# Side-chain substitutions in a minibinder against a DUF305 protein

A helical phenylalanine, its ring surrounded by binder side chains, was the most distinctive residue of the modelled site on this DUF305 domain-containing protein from Pseudomonadota. The starting minibinder, 78 residues long, laid two helices across the site. All structures and binding effects described here came from computation rather than measurement.

Target sequence, possibly a single domain: MHTGLAIAFTGNADKDFVAGMIPHHQGAIDMAKIVLEYDSNAEIRALATGIISAQEAEIAQMKAILARLGQ

Starting binder: QKLSYATKILALKELIKLYILKIIYKKIRKKLPKKISKRLRKIHKKLMKNYPFYEKIIKEDPELKRLFEIAVKKIDNQ

Here is the predicted structure of the unmutated complex.
């Protein structure tokens, strides 16, 4: 199985790309939460917080793209 | 089959995020309890599998490559 490339080849490159990004967002959030739980230095925590805080906008972008492409 | 520019912008954002996560992993992995460090390593390994894929998309577009290099420089200089 192509876990790092969970993109199905549907003939629509944008749809395939966005579908593959969804598992990536969960992994990035999981890693950032571990960072914040274990209290790294202030610079590291700021980077982790930035990843989490951007999540909502990135999810909205992905959903909009899939809705437009997946009709 | 070409990616739209909007999708390439998402790829750029993802590549920058992966670069940040790579730095975070390197800095914290030895500071964690062993069980948590093993869990983090699994997450990190899975995330980094996609790094070359996004990197190829970005480096094939000169403007996106330039934007990525600017972001990397800012991150490295923190």
């Amino acid at each position: 199985m192509h876990t790092g490339l969970a993109i199905a080849f549907t003939g629509n490159a944008d749809k395939d790309f966005v579908a593959g990004m969804i598992p990536h967002h969960q992994g990035a959030i999981d890693m950032a939460k571990i960072v914040l739980e274990y209290d790294s230095n202030a610079e590291i925590r700021a980077l982790a917080t930035g990843i989490i805080s951007a999540q909502e906008a990135e999810i909205a972008q992905m959903k909009a793209i899939l809705a437009r492409l997946g009709q | 089959q070409k990616l739209s520019y909007a999708t390439k912008i998402l790829a750029l954002k993802e590549l920058i995020k992966l670069y940040i996560l790579k730095i975070i992993y390197k800095k914290i992995r030895k500071k964690l309890p062993k069980k948590i460090s093993k869990r983090l390593r699994k997450i990190h390994k899975k995330l980094m599998k996609n790094y070359p894929f996004y990197e190829k998309i970005i480096k094939e577009d000169p403007e996106l490559k330039r934007l990525f290099e600017i972001a990397v420089k800012k991150i490295d200089n923190q």

The binder's first helix ran from target D14 and F17, past H25 and E58, to V35 and I44, and its second returned along target I34, M31 and H24. Each design was compared with the parent sequence, meaning the best binder up to that point.

## Design 1: L32M and I57F

Together, L32M and I57F ranked about level with the parent sequence. In the loop between the binder's helices, M32 kept the contact with target Y38 and added D39, while F57, in the second helix, met target F17 as isoleucine had. Both substitutions preserved hydrophobic packing, and neither was retained.

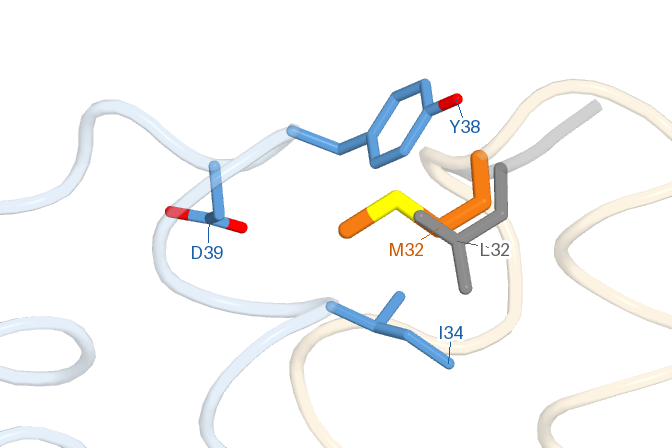
L32M near target I34, Y38 and D39, with the old side chain gray, the new one orange and target residues blue. Dashes in these pictures mark polar contacts in a single prediction; the description keeps to bonds found in a majority of the models.

## Design 2: I28M and L40Y

Pairing I28M with L40Y left the ranking essentially unchanged. First-helix M28 still touched target V35 and also reached D39, and second-helix Y40 added target V35 to M31 and I34. Binder H44 replaced Y25 against target M31. The extra reach brought no evident advantage, and the pair was dropped.

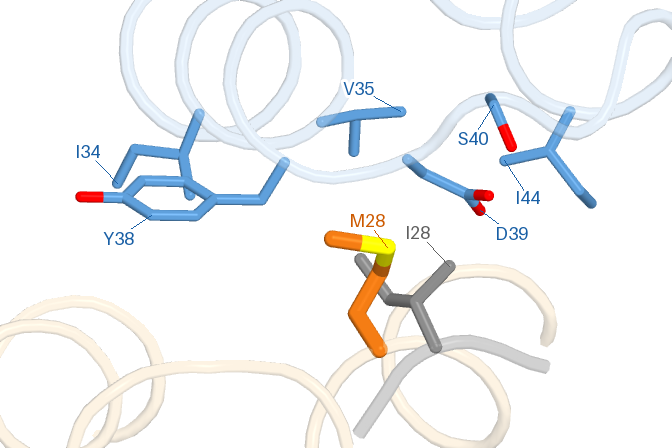
I28M among target I34, V35, Y38, D39 and I44.

## Design 3: K27F

K27F performed much like the parent sequence in silico and was not kept. Lysine and phenylalanine both rested against target I44 from the first helix, suggesting that the hydrocarbon stem of lysine already supplied adequate packing.

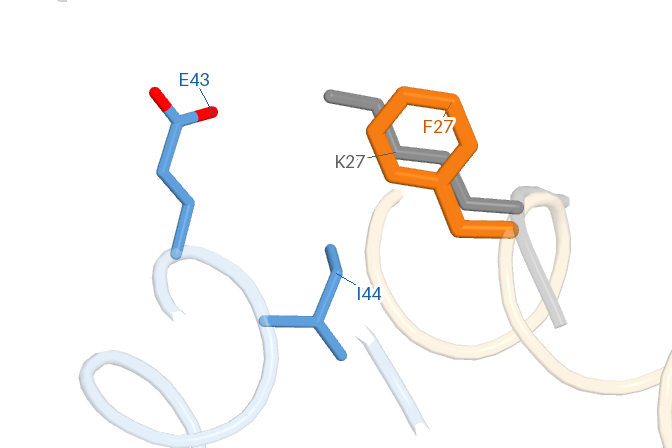
K27F beside target E43 and I44.

## Design 4: L40I

The ranking also held steady with L40I. Either isomer lay against target M31 and I34, so this patch seemed indifferent to where the side chain branched. Leucine stayed.

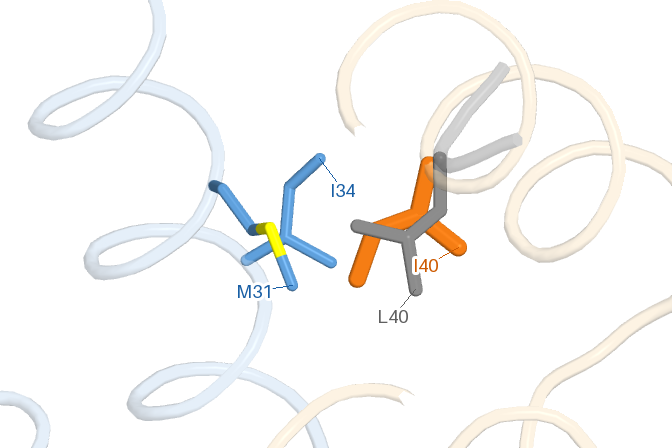
L40I beside target M31 and I34.

## Design 5: Q1F and L32Y

A design carrying Q1F and L32Y roughly matched the parent sequence. The binder's first residue remained on target A13. Y32 kept target Y38, added I34 and hydrogen-bonded to D39, which also formed a salt bridge with binder K31. However, binder E14 lost target H24 and binder I28 lost target V35. Gains and losses may have cancelled, and neither substitution was adopted.

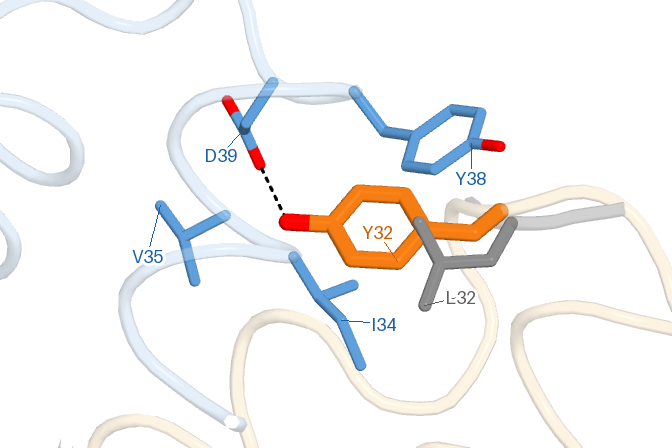
L32Y among target I34, V35, Y38 and D39.

## Design 6: I24E

I24E underperformed the parent sequence in silico. Isoleucine had projected from the first helix into a hydrophobic cluster of target V35, I44 and L47, whereas glutamate found no stable partner. Nearby, binder L21 lost target A28 and I51. The cost of stripping water from a carboxylate probably kept it out of this nonpolar patch, and the substitution was rejected.

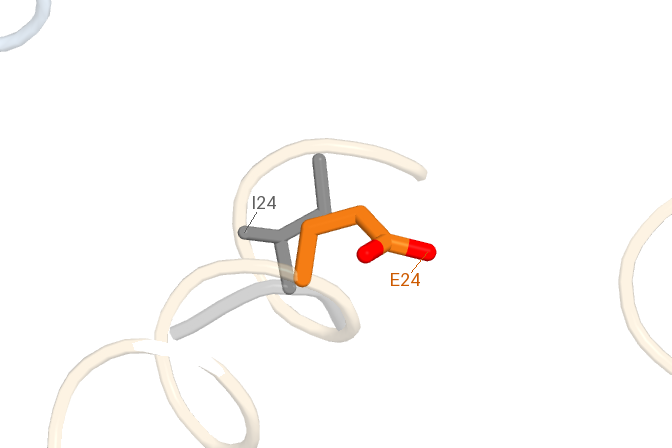
I24E, with the old binder superimposed on the new pose and no target residue near enough to draw.

## Design 7: Q78V

With Q78V, the binder ranked about where it had before. The C-terminal glutamine had only grazed target E43, while valine packed against target E43 and L47. Elsewhere, binder K31 paired with target D39 and binder R39 left target I34. Packing at a potentially mobile chain end may be worth little, and glutamine remained.

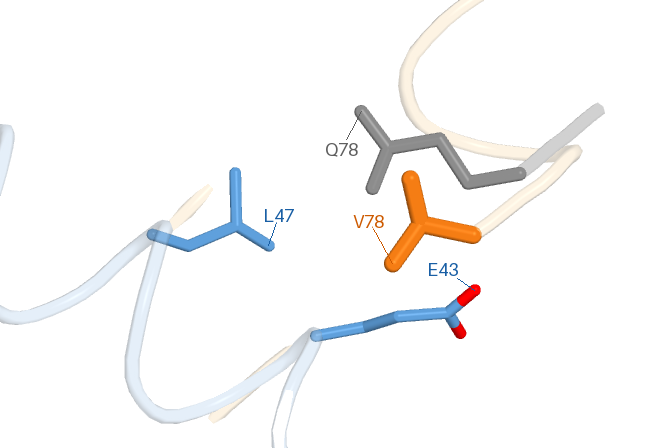
Q78V near target E43 and L47, with the old binder superimposed on the new pose.

## Design 8: L10R and I36M

The combination of L10R and I36M ranked lower and was discarded. First-helix R10 still touched target M21, and second-helix M36 added target I34 to Y38, but packing was lost between binder E14 and target H24 and between binder I57 and target F17. A bulky charged group in largely nonpolar surroundings was a plausible cause, although neither substitution was tested alone.

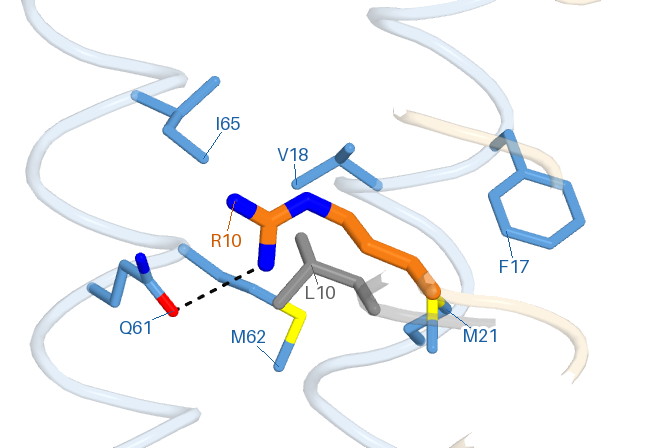
L10R among target F17, V18, M21, M62 and I65.

## Design 9: E14R

E14R made no appreciable difference to the ranking. The first-helix glutamate had hydrogen-bonded to target H24 but lay close to the like charge of target E58. Arginine removed that pairing and hydrogen-bonded to target Q55 and the H24 backbone, while binder L18 and L47 lost their packing against that histidine. The trade appeared even, and glutamate stayed.

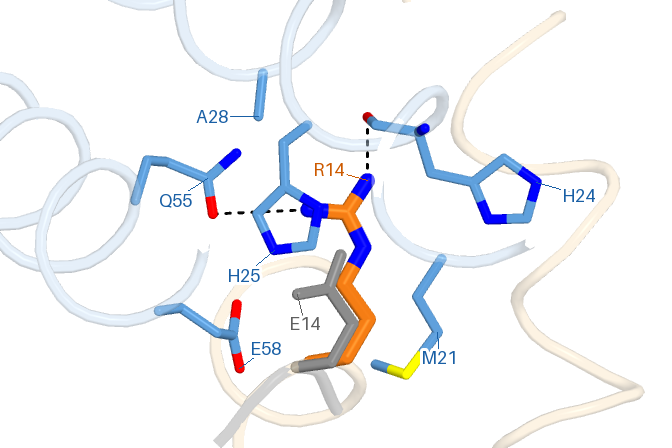
E14R among target M21, H24, H25, Q55 and E58.

## Design 10: K17R

K17R outperformed the parent sequence in silico by a wide margin and was carried forward. From the middle of the first helix, lysine had hydrogen-bonded to target H25 and formed a salt bridge with target E58. Arginine kept the bridge and exchanged the histidine contact for packing and a hydrogen bond with target Q55. Binder E14 also gained target H25 and Q55, and binder L10 reached target E58. The broad guanidinium group, which can engage neighbouring partners simultaneously, probably helped organize this polar patch.

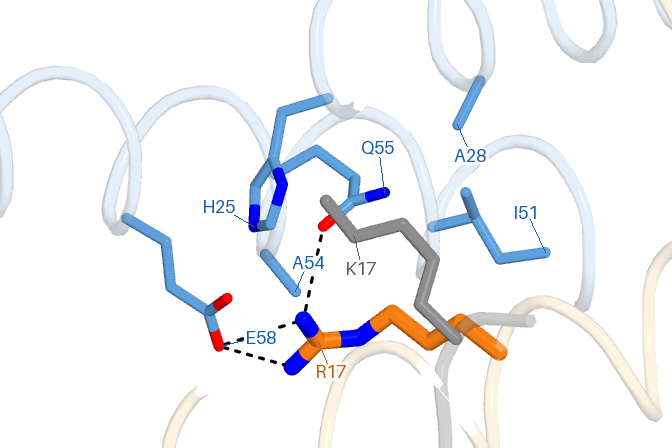
K17R among target H25, I51, Q55 and E58.

## Design 11: R17F

R17F ranked far lower than the new parent sequence. The ring lay against target A28 and Q55 but could supply neither the salt bridge nor the hydrogen bond. Binder L10 lost target E58, binder E14 lost its bond to target Q55, and binder I20 left target L47. Hydrophobic bulk seemed a poor replacement for the charged network, so arginine was retained.

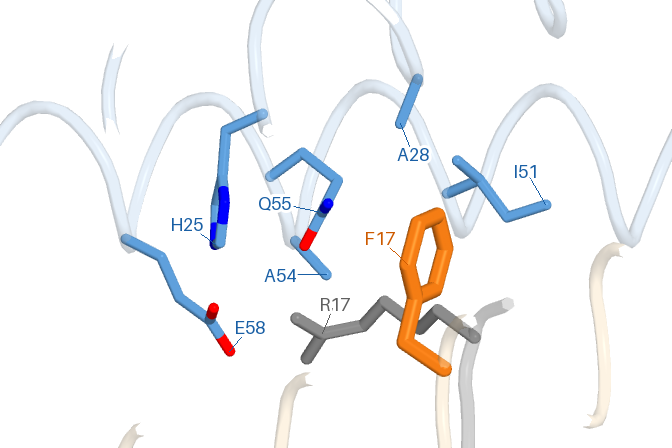
R17F among target H25, A28, Q55 and E58.

## Design 12: I20F and I57A

Introduced together, I20F and I57A underperformed in silico and were set aside. First-helix I20 had touched target L47 and I51, but phenylalanine reached only the former. A57 still met target F17, and the binder's N-terminal segment gained contacts with target A8 and F9. A poorly fitting ring or the smaller surface of alanine could have been responsible, but their effects were not separated.

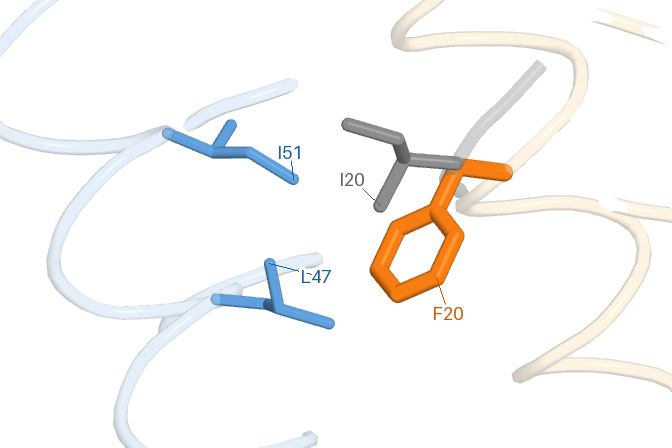
I20F beside target L47 and I51.

## Design 13: K2M and T7A

The design with K2M and T7A ranked higher and became the parent sequence. In the N-terminal loop, methionine, like lysine, only brushed target A13 and D14. In the first helix, A7 gave up threonine's hydrogen bond to target D14, kept F17 and gained F9. Binder A6 and L10 also reached target F9, and A6 touched target A8.

The smaller side chain may have let the helix settle against the aromatic rings. T7A was not isolated, however, and contacts with target F9 had also appeared in the preceding, lower-ranked design.

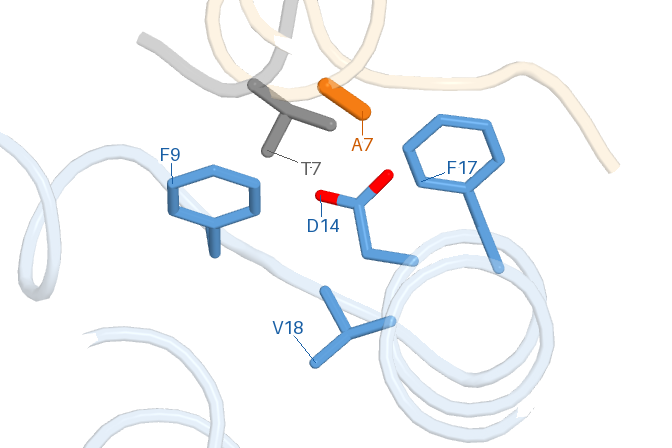
T7A among target F9, D14, F17 and V18.

## Design 14: L10N and I28K

L10N with I28K underperformed severely in silico and was rejected. Binder L10 had nestled among target F9, M21, E58 and M62, and binder I28 against target V35 and D39. The variant could not be placed reliably on the target, leaving its contacts unknown. Polar residues at both ends of the first helix's hydrophobic face probably undermined its packing, though the share of each was unresolved.

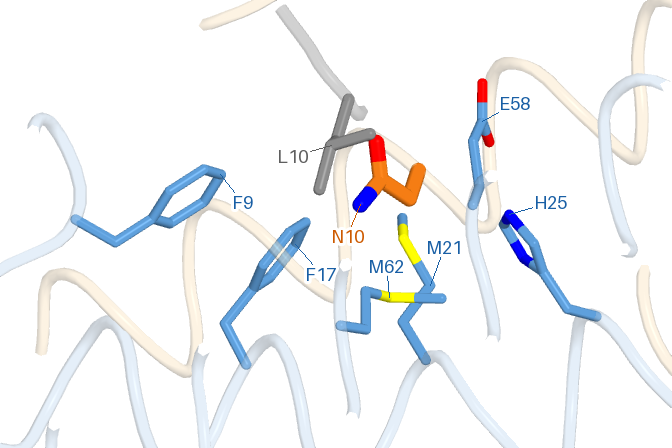
L10N near target F9, F17, M21 and M62, with the variant superimposed on the earlier design's pose.

## Design 15: N50P

N50P ranked on a par with the parent sequence and was not adopted. Proline touched target H24 from the second helix, as asparagine had. Proline often disrupts helices, and the contacts did not explain its tolerance here.

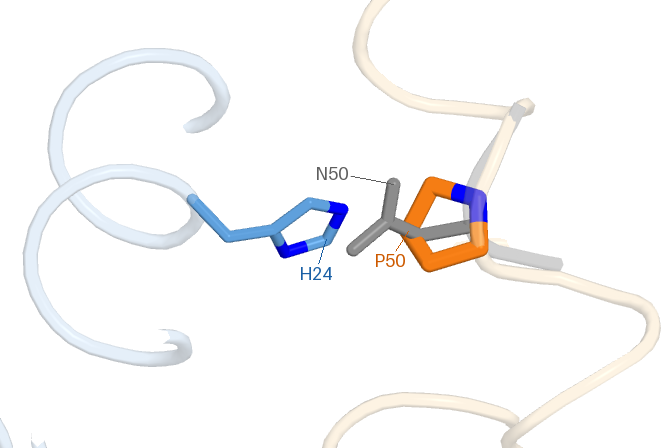
N50P beside target H24.

## Design 16: R17N

R17N ranked far below the parent sequence, which was kept. Asparagine touched only target I51, forfeiting arginine's packing against target Q55 and its salt bridge to E58, while binder A11 lost target F17. As with R17F, the result suggested a need for length and positive charge, which polarity alone could not meet.

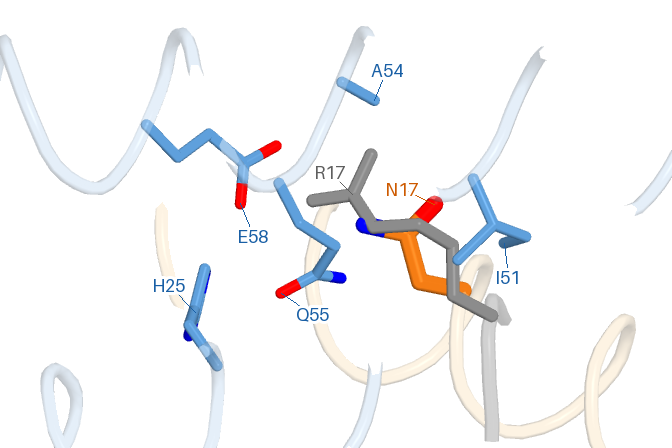
R17N among target H25, I51, Q55 and E58.

## K2M, T7A and K17R combined

The best design overall was design 13, carrying K2M, T7A and K17R. It ranked far higher than the starting binder, and its interface was predicted with confidence.

Final binder: QMLSYAAKILALKELIRLYILKIIYKKIRKKLPKKISKRLRKIHKKLMKNYPFYEKIIKEDPELKRLFEIAVKKIDNQ

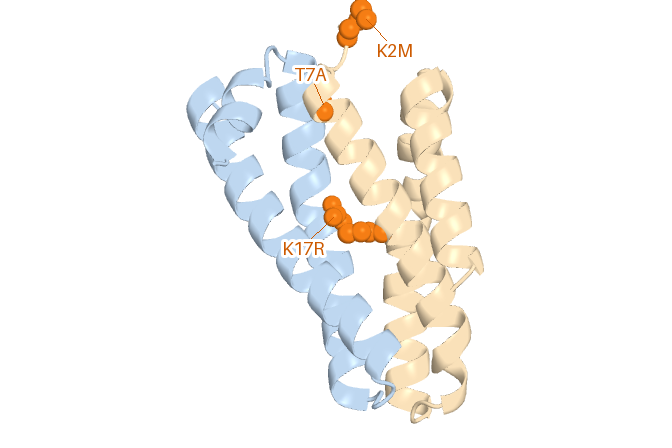
The final complex, with the target pale blue, the binder pale orange and the K2M, T7A and K17R side chains as orange spheres.

## What the predictions favored

The predictions favored a hydrophobic helical face interrupted by a long, positively charged residue at binder position 17, facing target Q55 and E58. Arginine ranked far above lysine, phenylalanine and asparagine there. On either side, the preferred designs kept aliphatic residues: binder L10 against target F9, M21 and M62, binder I20 and L21 around target I51, and binder I24 among target V35, I44 and L47. Alanine appeared to suit binder position 7, although it was tested only alongside K2M. The second helix covered target M31, H24 and F17, largely through nonpolar and aromatic side chains.

The substitutions tried at binder positions 1, 14, 27, 32, 40, 50 and 78 made little difference, even when they added contacts. For predicted binding, the clearest changes to avoid were loss of the arginine at binder position 17 and an acidic residue at 24. Paired substitutions argued, less specifically, against polar or charged residues at 10 and 28, and against combining an aromatic ring at 20 with alanine at 57.